A glutamate on a short loop between two strands stood out in the site reviewed here, a surface otherwise rich in basic and hydrophobic side chains. The target was a BrnT family toxin from the Terrabacteria group, and the binder was a 117-residue nanobody. None of these designs was made or assayed, so all structures and binding effects are predictions.

Target sequence: MVYTDIQQWRCLVYIESLEIDDHILDKIETKHGITFEEVEEACLSDRRHIRRSREGLYKLFSQTAAGRYVLVVLVYLGSGNWKVVTAREMTDMERRLYSKATGGE

Starting nanobody: QVQLVESGGGLVQAGDSLRLSCAASGRTSDIIVLGWFRQAPGKERERVASIYIGGPPPDYADSVKGRFTISRDNAKRTLYLQMNTLKPEDTAVYYCAALDDYDTDYWGQGTQVTVSS

Predicted starting complex, target first:
Amino acid sequence: MVYTDIQQWRCLVYIESLEIDDHILDKIETKHGITFEEVEEACLSDRRHIRRSREGLYKLFSQTAAGRYVLVVLVYLGSGNWKVVTAREMTDMERRLYSKATGGE
Amino acid sequence: QVQLVESGGGLVQAGDSLRLSCAASGRTSDIIVLGWFRQAPGKERERVASIYIGGPPPDYADSVKGRFTISRDNAKRTLYLQMNTLKPEDTAVYYCAALDDYDTDYWGQGTQVTVSS
């Protein structure tokens, strides 16, 4: 099981590039109304928080330029290259944890 | 809900090959990882192989690298595990598993694989 520690939410990560397959992009746009531009905004934001999760996944919690609270799920490919597995809006619980972490915790 | 049903287990001799299948049904659109786990008597369940929806390369436990291959057929919503060069230490109940993007696990009931010397 994945355990959470608020300090793990602030892990620093370098992102050189993001890859996303077309069918995944179509899915997140259709299901959640999230565009690739919004995924890029979230991933490159100074207010992002990334934590490791199960199965080699990384959860990136952030906001888009318009202020949407999003979760981007990523897999690391090496050399600063990442692949987007999915993206969705945060749940209410996730938003509360994210806001606490970004409010100067 | 997601339902997973495994098939293809059985009794084989060391060195043989066996192919496991896992049929997935229900609300599969939120699934982001599919995998195979196994549990031998008296041991903890361990991950054997995982495949990501989105195309990252599959991940394997060191003990099965080069012998086992995970794959899936999107059209059939079926996950496979090709197990080659089986060893007695591969004897276990094999489980198909799915993980969604809300951190919920789904598990099949398991299929027994027994490898005799």

Residues are numbered sequentially along each chain, not by an antibody scheme. In the starting model, CDR1 reached target K27 and K31 on a helix and V85 and T86 on a strand. CDR2 lay against that loop glutamate, E55, along with L57 and V75, while CDR3 met target R54 and R88. Each round mutated the incumbent, the best design up to that point.

Round 1 tried I53T/P56G in CDR2, where I53 only grazed target I24 and V85 and P56 rested on target V75. Computed binding went up, and the variant became the incumbent. The backbone of T53 hydrogen-bonded to target H23, G56 left V75, and binder D101 gained a salt bridge to target R88, although some contact with target E55 was lost. A more flexible loop may have settled more comfortably.

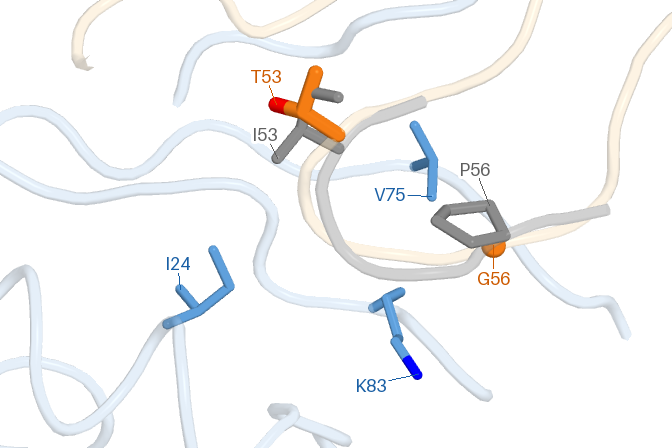
I53T/P56G near target I24, V75 and K83, with old side chains in gray, new ones in orange and target residues in blue. Dashes in these pictures mark polar contacts in a single prediction; the text goes by what most predictions agree on, which may be fewer bonds.

Round 2 made S29A/L99T. In CDR1, S29 had hydrogen-bonded to target K27 and K31, and in CDR3, L99 had leaned on target R54. The pair was predicted to diminish binding greatly, and no reliable pose emerged. Losing the serine hydroxyl or the leucine's bulk could have been responsible.

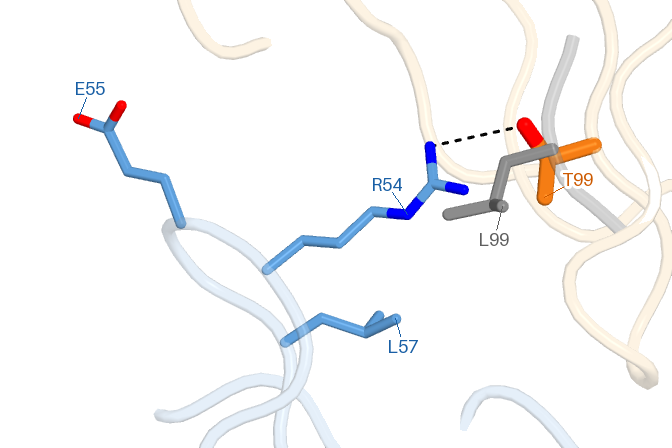
L99T beside target R54, E55 and L57.

In round 3, G54R/G55Y replaced two CDR2 glycines. Both had skimmed target D21 and K83, and G54 also lay near target H23, I24, V84 and V85. Computed binding fell sharply, and the nanobody could not be placed with confidence. Two large side chains probably crowded this close approach or distorted the loop.

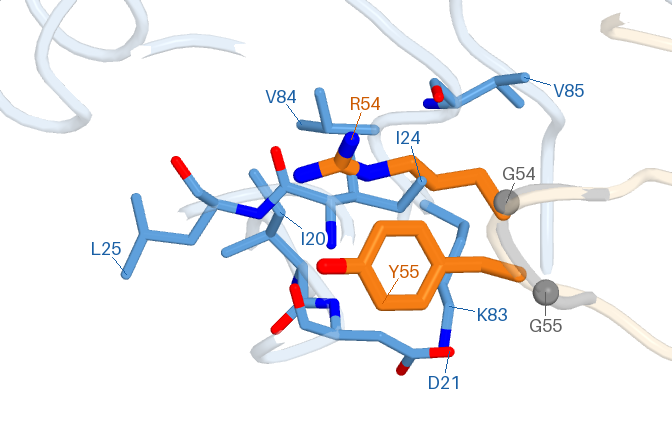
G54R/G55Y laid onto the earlier design's pose, among target D21, I24, K83 and V85.

Round 4 introduced T53Y/G56Q, where T53 held its backbone bond to target H23 and G56 brushed target K83. A large drop in computed binding followed. Q56 reached target V75, but Y53 lacked the hydrogen bond, and binder Y52 came away from target L57 and V75. The bulkier neighbors may have dislodged that tyrosine.

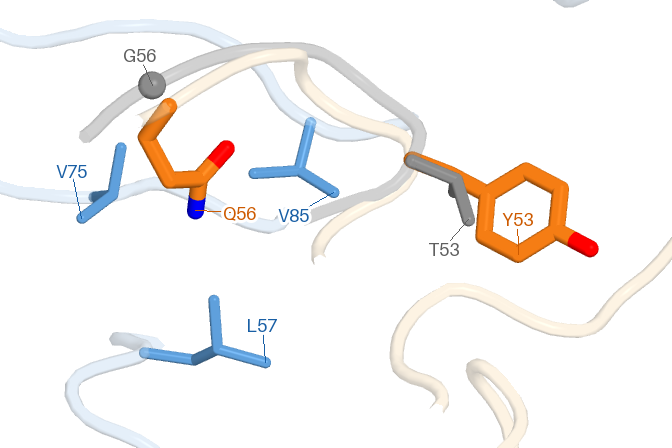
T53Y/G56Q with target L57, V75 and V85.

Round 5 changed the same two residues, next to target H23 and K83, with T53I/G56V. Computed binding went down. V56 settled against target V75 and K83, and binder Y52 regained its packing on target E55, but I53 made no bond to H23. The added packing apparently did not make up for the lost bond or a stiffer loop.

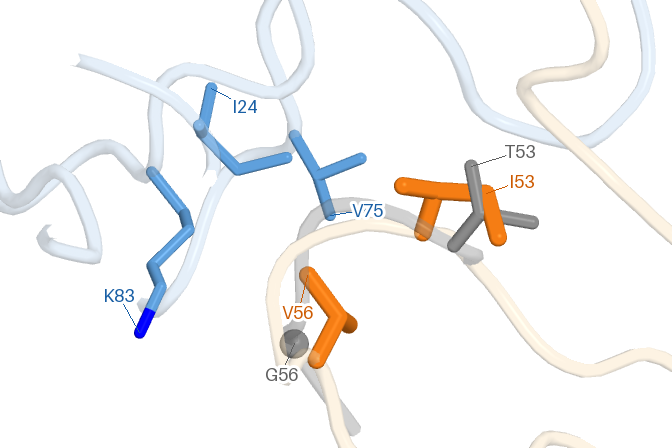
T53I/G56V near target I24, V75 and K83.

Round 6 combined G54A/D103Y. Binder G54 had made only glancing contacts around target I24 and V85, while D103 in CDR3 held target R54 by a salt bridge and a backbone hydrogen bond. The mutations were predicted to boost binding, and both were carried forward. The new methyl of A54 sat on I24 and V85, and Y103 spread across target S53, R54, L57 and K59. Binder D101 gave up its salt bridge to target R88 and gained a hydrogen bond to target H32. Better surface coverage at either mutated position could explain the gain.

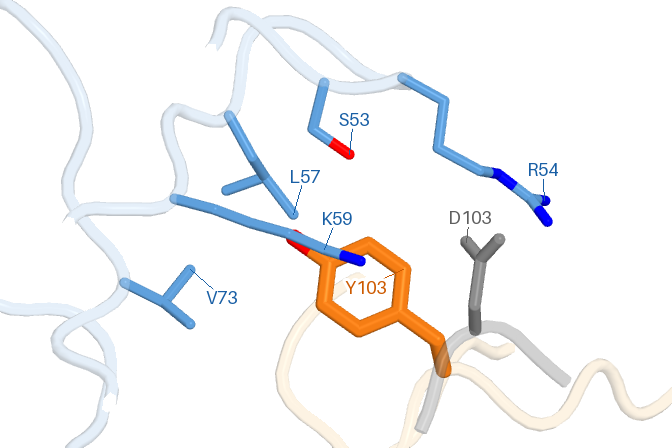
D103Y among target S53, R54, L57, K59 and V73.

Round 7 altered two tyrosines with Y52F/Y103I. Y52 had hydrogen-bonded to the backbone of target E55 and rested on L57 and V75, and Y103 had covered the patch around target R54 and K59. Computed binding dropped steeply, leaving no dependable pose. The missing hydroxyl at 52 and the missing ring at 103 were both plausible causes.

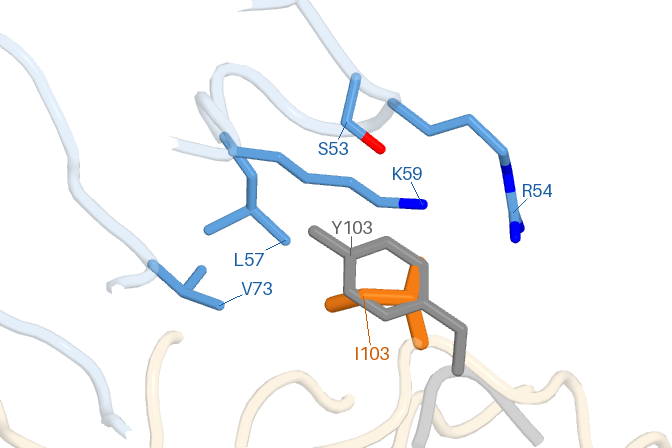
Y103I beside target S53, R54, L57 and K59.

Round 8 tested V33A/Y103D. In CDR1, V33 had lain against target E55 and L57, adjoining the patch under Y103. The prediction was diminished binding. A33 scarcely reached its partners, and D103 formed a salt bridge with target K59 but sat close to the like charge of target E94. Lost packing and repulsion probably outweighed new contacts made by binder I32, F37 and R47.

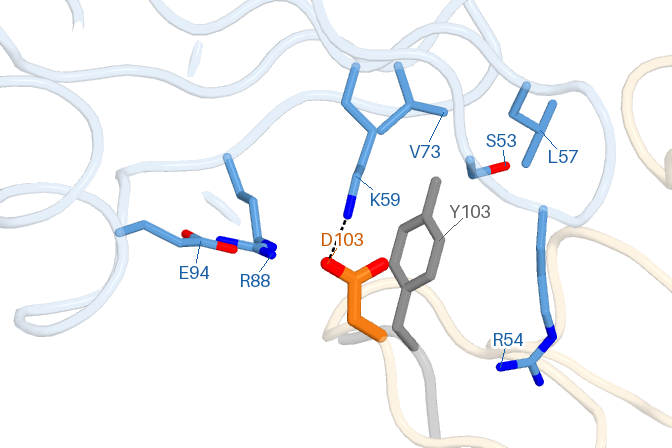
Y103D with target R54, K59, R88 and E94.

In round 9, Y52F/D101S changed the tyrosine bonded to target E55 and an aspartate that engaged target K31, H32, T86 and R88. Computed binding went far down. The nanobody adopted a different pose, with F52 against target Y58, Y76 and W82 and S101 bonded to target H49 and I50. The move suggested that one or both of the removed polar groups had helped fix the original orientation.

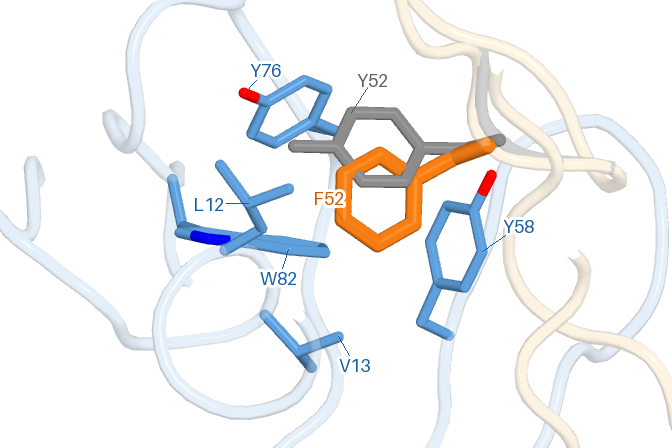
Y52F with the old binder laid onto the new pose, near target Y58, Y76 and W82.

Round 10 brought A54Y/Y102K. Binder A54 had fitted against target I24 and V85, and Y102 against target R88 and T91. This was predicted to diminish binding severely, and the pose became uncertain. Tyrosine may have been too large for position 54, and lysine would have put a positive charge beside R88.

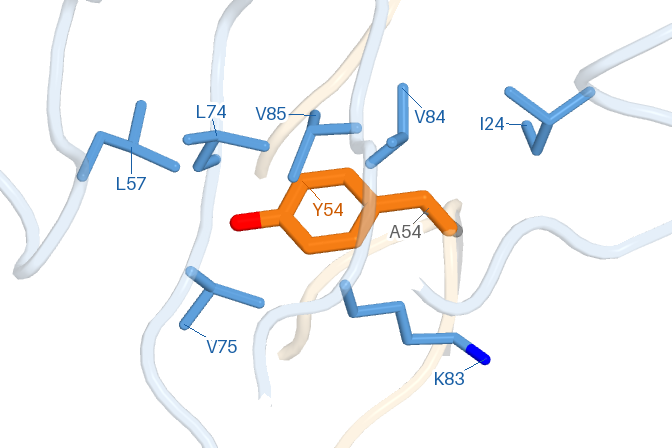
A54Y laid onto the earlier design's pose, among target I24, V75, K83 and V85.

Round 11 applied A54D/Y103D to the alanine on target I24 and V85 and the tyrosine over target S53, R54, L57 and K59. Computed binding fell a long way. Binder D54 touched target I24 and bonded through its backbone to K83, while D103 formed salt bridges with target R54 and K59. These contacts did not explain the loss, though partly burying a carboxylate beside I24 may have been costly.

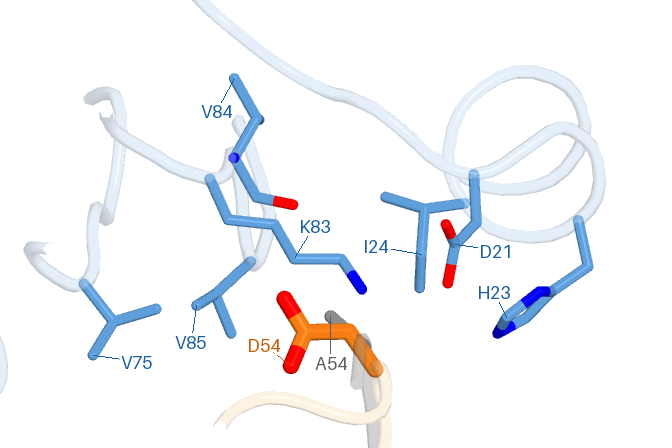
A54D near target D21, I24, K83 and V85.

Round 12 made D30W/T53Q. D30 had formed a salt bridge with target K31, and T53 by then only brushed target H23. Computed binding declined. W30 lay along target K27 and K31, Q53 stayed marginal, and binder S50 gained a hydrogen bond to target E55 as Y103 lost its packing on target S53. A ring was perhaps a poor substitute for the charge pair.

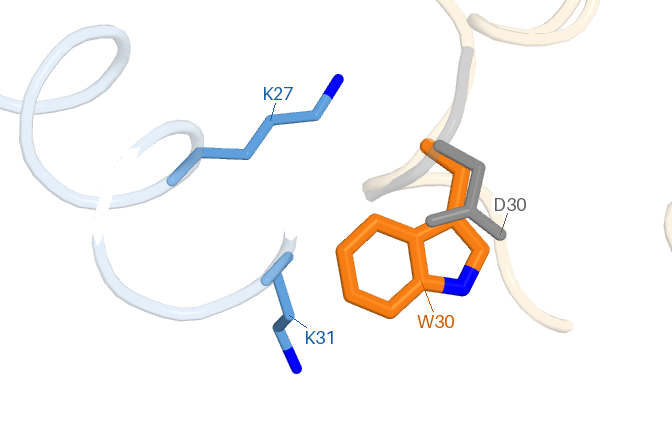
D30W beside target K27 and K31.

Round 13 paired I32S/V33F in CDR1, where I32 had rested on target V85 and T86 and V33 on target E55 and L57. Binding was predicted to diminish markedly, with no trustworthy pose. Serine likely left hydrophobic surface uncovered, and phenylalanine may have overfilled the valine's space.

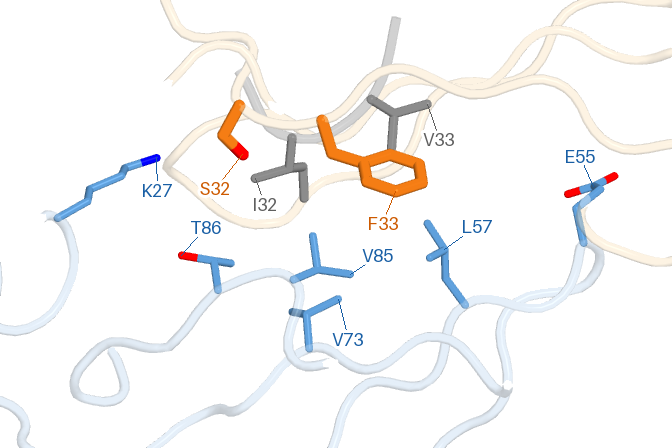
I32S/V33F with target E55, L57, V85 and T86.

Round 14 tried S50R/G56A at two lightly engaged CDR2 positions, S50 near target E55 and G56 near target K83. Computed binding rose, making this the incumbent. R50 lay against E55 and formed a salt bridge with it, as did R47 of the binder's framework. A56 met target V75, and the backbone of binder A54 bonded to target K83. Pairing the glutamate was a likely benefit, although the alanine's share could not be separated.

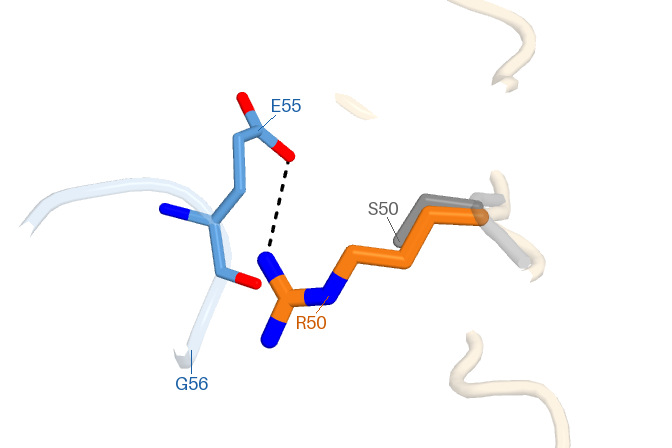
S50R next to target E55 and G56.

Round 15 changed two aspartates with D30E/D101I. D30 had paired with target K31, and D101 had contacted target H32, T86 and R88. Computed binding went down. E30 found no stable partner, I101 kept T86 and R88 but lost the hydrogen bond to H32, and binder A56 slipped off target V75. Short acidic side chains seemed better suited to one or both positions.

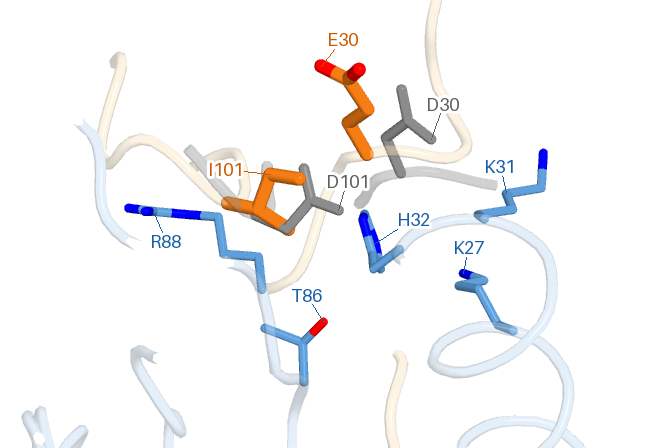
D30E/D101I with target K27, K31, H32, T86 and R88.

Round 16 introduced L99W/Y103E. L99 then only skirted target R54, E55 and L57, while Y103 covered its patch and hydrogen-bonded to target S53. The pair was predicted to diminish binding. W99 pressed on R54 and E55, and E103 bonded to target S53, R54 and K59. However, binder D105 lost its salt bridge to R54 and A56 lost target V75. Those losses, or that of the tyrosine ring, may have outweighed the additions.

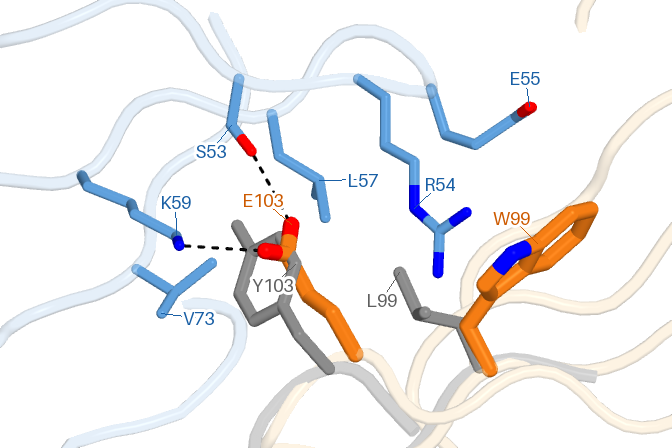
L99W/Y103E among target S53, R54, E55, L57 and K59.

The best design overall was the round 14 incumbent, which carried S50R/I53T/G54A/P56A/D103Y relative to the start. Its computed binding was far above the starting nanobody's, and its interface was modelled with confidence.

Final nanobody: QVQLVESGGGLVQAGDSLRLSCAASGRTSDIIVLGWFRQAPGKERERVARIYTAGAPPDYADSVKGRFTISRDNAKRTLYLQMNTLKPEDTAVYYCAALDDYYTDYWGQGTQVTVSS

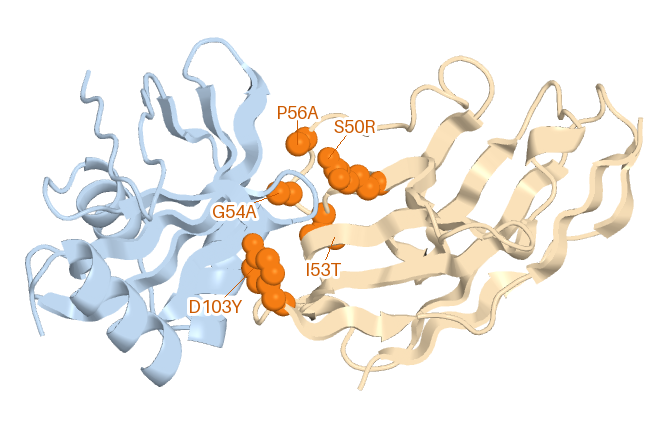
The final complex, with the target in pale blue, the binder in pale orange and side chains that differ from the start as orange spheres.

Because every round changed two residues, preferences at single positions remained inferences. The predictions favored a binder with closely fitted hydrophobic contacts: I32 on target V85 and T86, V33 on target E55 and L57, and Y52 on target L57 and V75, with its hydroxyl bonded to the E55 backbone. In CDR3 they favored Y102 against target R88 and T91, and Y103 across target S53, R54, L57 and K59. Designs with an acid at 103 fared worse despite forming salt bridges. Elsewhere the preferred charges were complementary, with binder R47 and R50 at target E55, D30 at target K31, D101 by target H32 and R88, and D105 at target R54.

The tip of CDR2 did best with small residues, namely threonine at 53 and alanine at 54 and 56. The changes to avoid, as far as the predictions went, were bulk at binder positions 53 to 56, charge at 54, resizing I32 or V33, placing lysine at 102, and removing the Y52 hydroxyl, which accompanied a large predicted loss of binding both times it was tried.